Q: The target is the small ribosomal subunit protein uS8c.

Target sequence: MVRVSVLNDALKSMYNAEKRGKRQVMIRPSSKVIIKFLIVMQKHGYIGEFEFVDDHRSGKIVVELNGRLNKCGVISPRFDVGVKEIESWTARLLPSRQFGYIVLTTSAGIMDHEEARRKNVGGKVLGFFY

Starting minibinder: DEEEFEELTEAMGYLLLELMKADAPSLFRRLADLAVDFQNEGEEKIPAETVEREIDEIRRELAQ

Folding the sequences together gives this model.
């Protein structure tokens, strides 16, 4: 059964594993979008280390969980969000102004909303975590 | 049902955008929480009928 997105399946697996107190979760398949999303999450301390495992197919990712991930998900469809609209999305989607991140795909790459604002770029909303 | 899941996920996304434009932050948060739970918990805990009912209710409240 095909889900809305491979990214959605990965984030769901992480959420369920974190909720159950697991220390690790395996994500299959790997993709560039997933890896870049994980980099943003790791940068902000919401997950631990992760490792790509070559299984001679689409790859696997083993992610260490540290108990800090509360919620995560994707936004579908991927709406265009201008740099001036980022604040509205963060204010309404995230639990507070100090916690949580929106992840965007921009012409300059996949990044969190703080980096997008700093670089003065907008993009398409991918998802969030907090 | 895969098609139903995708349809509801997309419907909630468009309604989130509509609530953003209408400056309805309480309704936005309510729908966003449902969308997250639907994605994360799945149909086992959040049936499609519950999602449909909540979408209709939010639309009615927005129209007031």
């Amino acid at each position: 059964m095909v889900r809305v997105s491979v990214l959605n399946d990965a984030l769901k697996s992480m959420y369920n594993a974190e909720k159950r107190g697991k220390r690790q979760v395996m994500i299959r398949p790997s993709s560039k979008v997933i890896i870049k999303f994980l980099i943003v999450m790791q940068k902000h301390g919401y997950i631990g280390e992760f490792e790509f495992v070559d299984d001679h197919r689409s790859g696997k990712i083993v992610v260490e969980l540290n108990g800090r991930l509360n919620k995560c998900g994707v936004i579908s469809p991927r709406f265009d969000v201008g740099v001036k609209e980022i604040e509205s999305w963060t204010a309404r989607l995230l639990p507070s102004r100090q916690f949580g991140y929106i992840v965007l795909t921009t012409s300059a790459g996949i990044m969190d909303h703080e980096e997008a604002r700093r670089k003065n770029v907008g993009g398409k909303v991918l998802g969030f975590f907090y | 049902d895969e098609e139903e899941f995708e349809e509801l996920t997309e419907a909630m996304g468009y309604l989130l955008l509509e609530l953003m434009k209408a400056d309805a932050p309480s309704l936005f948060r309510r729908l966003a929480d449902l969308a997250v739970d639907f994605q994360n918990e799945g149909e086992e805990k959040i049936p499609a009928e519950t999602v449909e009912r909540e979408i209709d209710e939010i639309r009615r409240e927005l129209a007031q």

A: All structures and effects on binding discussed here are computed estimates, untested by experiment.

Q: What does F28R do to the binder in the first trial?

A: Predicted binding is greatly reduced. The binder's Phe28, in helix 2, rests against the target's Trp89, Arg92 and Leu93, whereas the arginine variant has no reliable modelled placement. The change probably removes valuable nonpolar packing while bringing a positive charge near the target's Arg92.

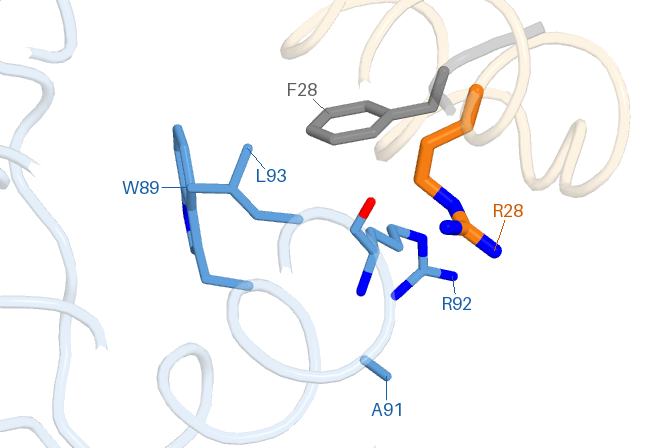
F28R beside the target's Trp89, Arg92 and Leu93, with the old side chain gray, the new one orange and target residues blue. Throughout, dashed lines are the polar contacts of just the one model drawn; the text goes by what most predictions agree on, which may be fewer bonds.

Q: What about E6D/A35M?

A: This ranks far better and becomes the parent sequence. In binder helix 2, Ala35 has no lasting contact, but Met35 reaches the target's Ile75 and Phe128. In helix 1, shortening Glu6 to aspartate gives up packing on the target's Val4. The binder's Pro25 also gains contact with the target's Arg92. Methionine's hydrophobic packing is a plausible cause, though neither change is tested alone.

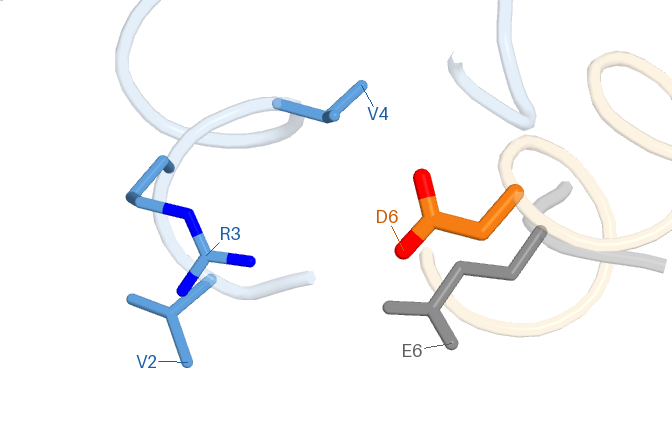
E6D near the target's Val2, Arg3 and Val4.

Q: How does G13S/Y14M fare?

A: Predicted affinity falls sharply. In binder helix 1, Ser13 adds a hydrogen bond to the backbone of the target's Ser76, which glycine only grazes. However, Met14 loses the tyrosine's packing on the target's Pro77 and Phe79, and the binder's Pro25 contact also goes. The new bond seems a poor trade for the aromatic ring.

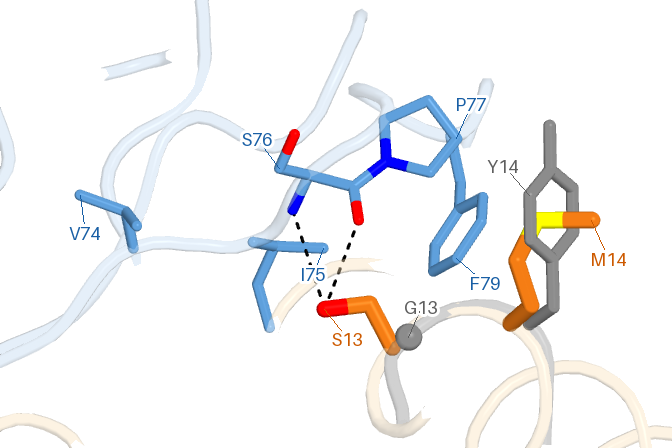
G13S/Y14M with the target's Ser76, Pro77 and Phe79.

Q: And Y14E/L16Y?

A: It is far inferior by the score. In the parent sequence, Tyr14 lies on the target's Pro77 and Phe79, while Leu16 just brushes the target's Ile75. The variant cannot be placed with confidence. Charge against that nonpolar patch, extra bulk at binder position 16, or both may be responsible.

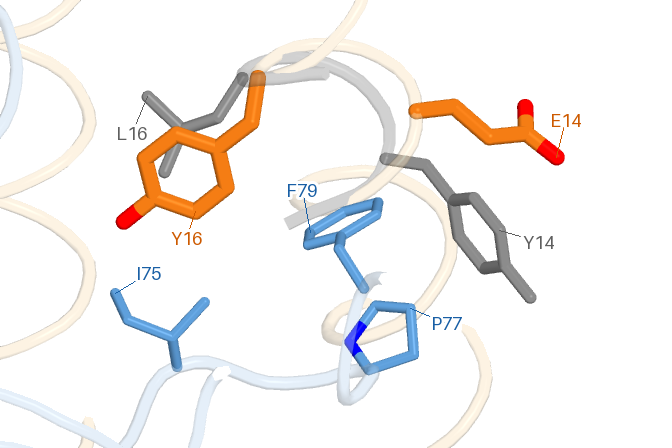
Y14E/L16Y with the target's Ile75, Pro77 and Phe79.

Q: What happens with F28Y/N40V?

A: Predicted binding is much reduced, and no dependable complex emerges. Tyrosine adds a hydroxyl to the binder ring that meets the target's Trp89, Arg92 and Leu93. Further along helix 2, Asn40 packs against the target's Tyr15 and hydrogen bonds to its Cys72 backbone, a bond valine's side chain cannot make. Either change could be costly.

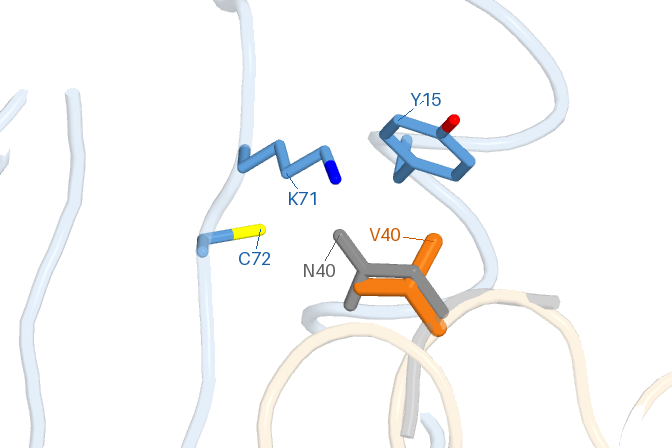
N40V beside the target's Tyr15, Lys71 and Cys72.

Q: Where does A32N/V36I rank?

A: It ranks better, so both helix 2 changes join the parent sequence. The binder's Ala32 scarcely reaches the target's Leu93, but Asn32 hydrogen bonds to that residue's backbone. Binder Ile36 keeps valine's contacts with the target's Lys71 and Phe128. Elsewhere, the binder's Phe5 and Leu17 gain packing on the target's Ser5 and Trp89 respectively, while binder Asp37 loses its salt bridge to target Lys71. The added bond and packing may outweigh that loss.

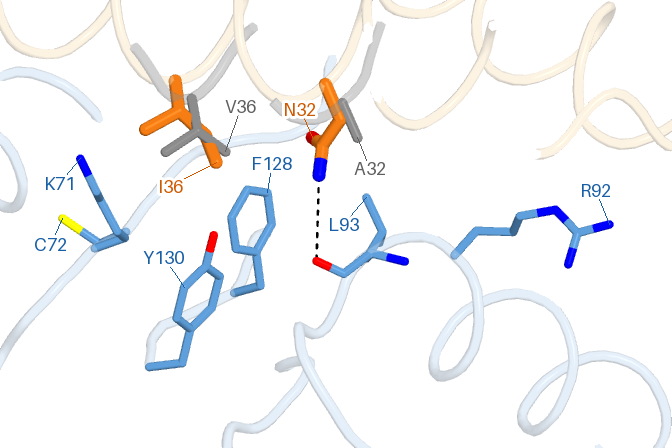
A32N/V36I with the target's Lys71, Leu93 and Phe128.

Q: What is the effect of F5Q/M35I?

A: Predicted affinity falls steeply. Phe5, in binder helix 1, sits against the target's Ser5 and Asn8, and binder Met35 against the target's Phe128. Neither replacement holds a steady contact. The binder's Asn32 also loses its hydrogen bond, although its Asn40 backbone gains one to the target's Asn16. The ring, methionine's reach, or both appear to matter.

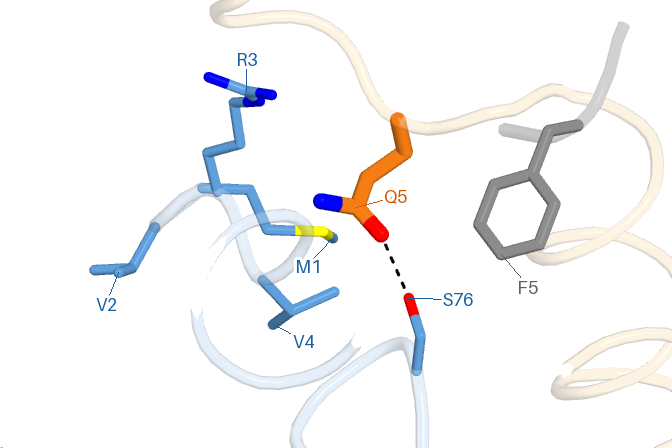
F5Q near the target's Arg3, Val4 and Ser76, with the old binder laid onto the new pose.

Q: And that of E10N/F28A?

A: The pair ranks far worse. Binder Asn10 packs against the target's Ser76 and Pro77, which glutamate hardly touches, and hydrogen bonds to the serine. But binder Ala28 keeps only a glancing contact with the target's Arg92, and the binder's Leu17 and Pro25 lose packing nearby. Gains elsewhere apparently cannot replace the phenyl ring.

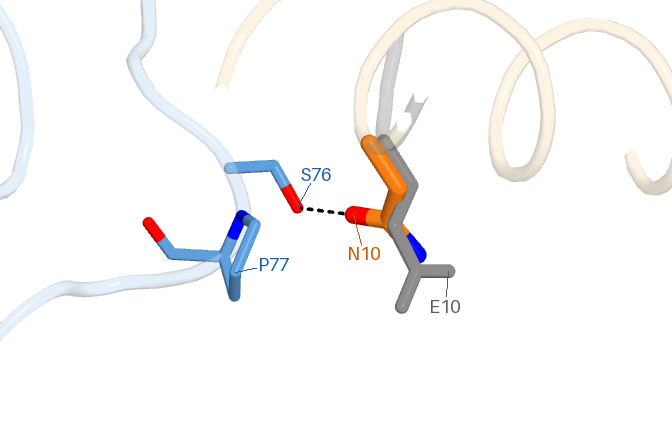
E10N beside the target's Ser76 and Pro77.

Q: What does L17M/R29V give?

A: Predicted binding is greatly reduced. In binder helix 1, Met17 meets the target's Phe79 and Trp89, as leucine does. Binder position 29 stays marginal, with arginine skimming the target's Leu94 and Pro95 and valine its Arg92. Other contacts are even gained, so the contacts do not explain this result.

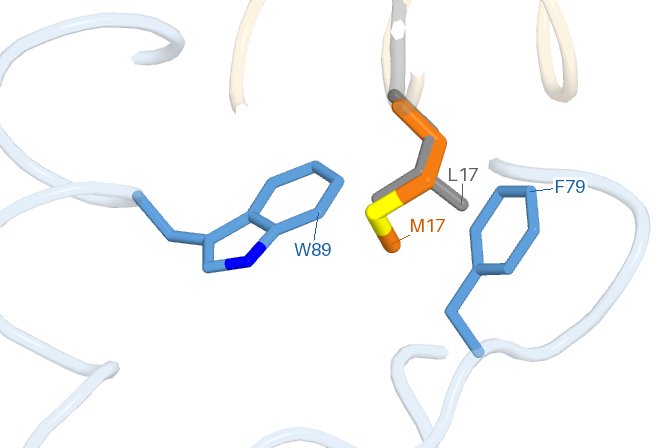
L17M with the target's Phe79 and Trp89.

Q: How does D6H/F28S compare?

A: By the score, it is far inferior. In the current parent sequence, Asp6 forms a salt bridge with the target's Arg3; histidine instead leans on the target's Ser5. Binder Ser28 retains contact with the target's Arg92 but not its Trp89 or Leu93, and the binder's Phe5, Leu17 and Met35 each lose packing. Both changes may contribute.

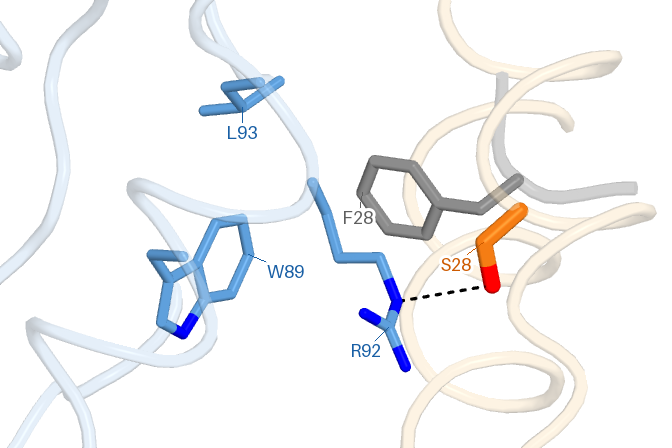
F28S beside the target's Trp89, Arg92 and Leu93.

Q: What about I55M alone?

A: Predicted affinity falls a long way. Neither isoleucine nor methionine at this position in binder helix 3 has a steady target contact, so the contacts offer no explanation, especially as binder Asp37 regains its salt bridge to target Lys71. The binder's own packing may be disturbed.

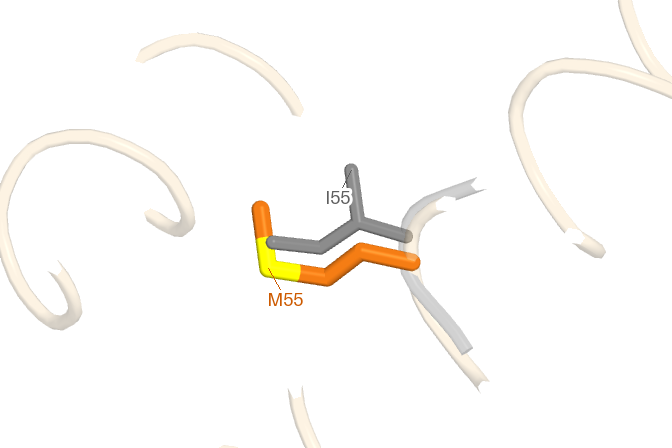
I55M, with no target residue close enough to be drawn.

Q: What comes of E2F/L17K?

A: It ranks far worse, with no trustworthy bound arrangement. Replacing the binder's Glu2 removes a like charge near the target's Asp9, which might be expected to help. However, lysine puts a charge where binder Leu17 packs against the target's Phe79 and Trp89. That is the likelier problem, though this trial does not isolate it.

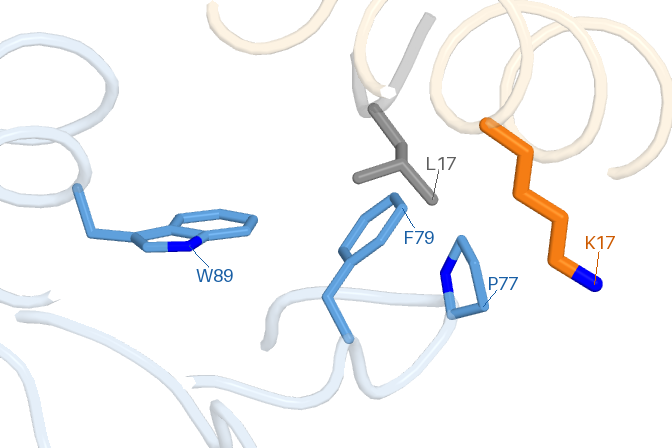
L17K near the target's Pro77, Phe79 and Trp89.

Q: What about N40L?

A: Predicted binding is improved, and Leu40 enters the parent sequence. This helix 2 residue gives up asparagine's hydrogen bond to the target's Cys72 backbone, keeps contact with its Tyr15, and adds packing on its Lys12 and Lys71. Leucine probably suits the aromatic ring and the lysines' hydrocarbon stems. The binder's Asp6 and Gln39 also gain hydrogen bonds, to the target's Ser5 and Asn8 respectively.

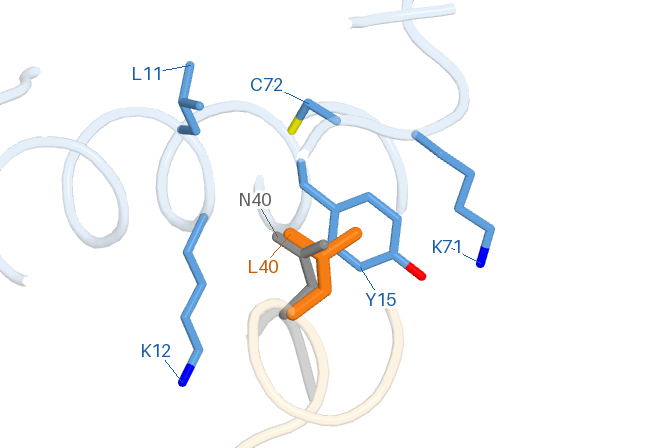
N40L among the target's Lys12, Tyr15, Lys71 and Cys72.

Q: How does D6N/L40E do?

A: Predicted affinity falls sharply, and the variant's position on the target is uncertain. Binder Asn6 lacks the charge for aspartate's salt bridge with the target's Arg3. Binder Glu40 might seem a match for the target's Lys12 and Lys71, but it replaces leucine's nonpolar surface with a group that is costly to bury. Either could account for the fall.

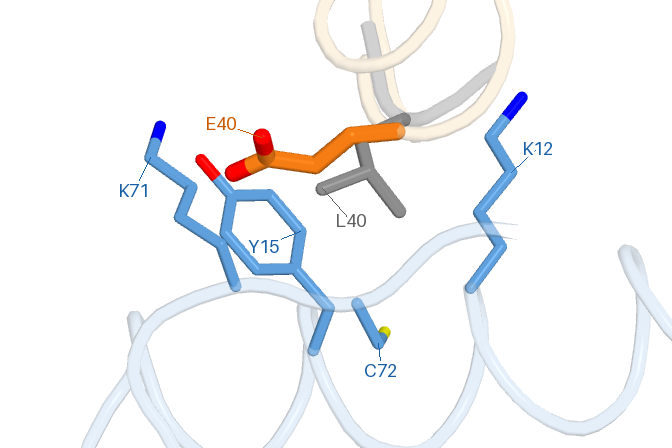
L40E near the target's Lys12, Tyr15 and Lys71, with the variant laid onto the earlier design's pose.

Q: And E3D?

A: Predicted binding is essentially unchanged, so the parent sequence keeps Glu3. That helix 1 glutamate has no stable target contact, while aspartate forms a salt bridge with the target's Arg3. An ion pair there may be too exposed to water to add much.

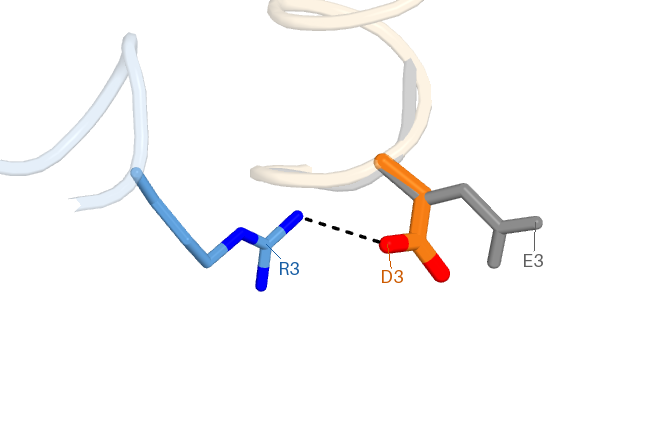
E3D beside the target's Arg3.

Q: What does L40H do?

A: It ranks worse. Binder His40 packs on the target's Tyr15 and Cys72 and restores the hydrogen bond to the cysteine's backbone, but loses leucine's contacts with the target's Lys12 and Lys71. Binder Leu17 also slips off target Trp89. As with asparagine, the bond seems worth less than leucine's packing.

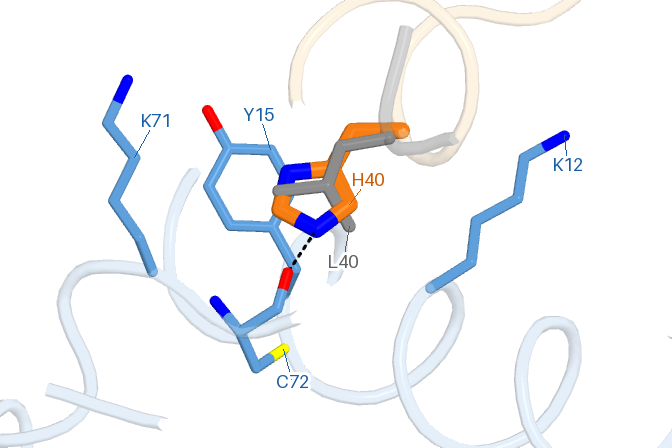
L40H among the target's Lys12, Tyr15, Lys71 and Cys72.

Q: Which design is best overall?

A: The one carrying E6D/A32N/A35M/V36I/N40L, which ranks far better than the start and has a confidently predicted interface.

Its sequence: DEEEFDELTEAMGYLLLELMKADAPSLFRRLNDLMIDFQLEGEEKIPAETVEREIDEIRRELAQ

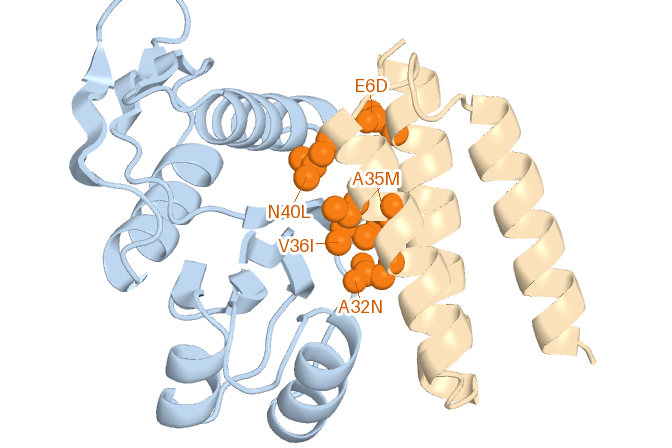
The final complex, with the target pale blue, the binder pale orange and side chains that differ from the start as orange spheres.

Q: What does this target want from a binder?

A: The predictions favor broad nonpolar packing from helices 1 and 2. The clearest cases are binder Phe28 on the target's Trp89, Arg92 and Leu93, and binder Leu40 among the target's Lys12, Tyr15 and Lys71. Paired changes also suggest keeping an aromatic ring at position 5 for the target's N-terminal region, tyrosine at 14 for its Pro77 and Phe79, leucine at 17 for its Phe79 and Trp89, and methionine at 35 with isoleucine at 36 around its Phe128.

Polar contacts accompany this packing in the best model: binder Asp6 pairs with target Arg3, and binder Asn32 bonds to the backbone of target Leu93. The binder's Met20, Asp23, Gln39 and Glu41 also engage the target, but no trial tests them.

The predictions disfavor charged residues at the packing positions 14, 17, 28 and 40, and small ones at 28, although most of that evidence comes from paired changes. They also favor keeping the binder's Ile55, away from the interface, and preserving nonpolar packing over trading it for a hydrogen bond.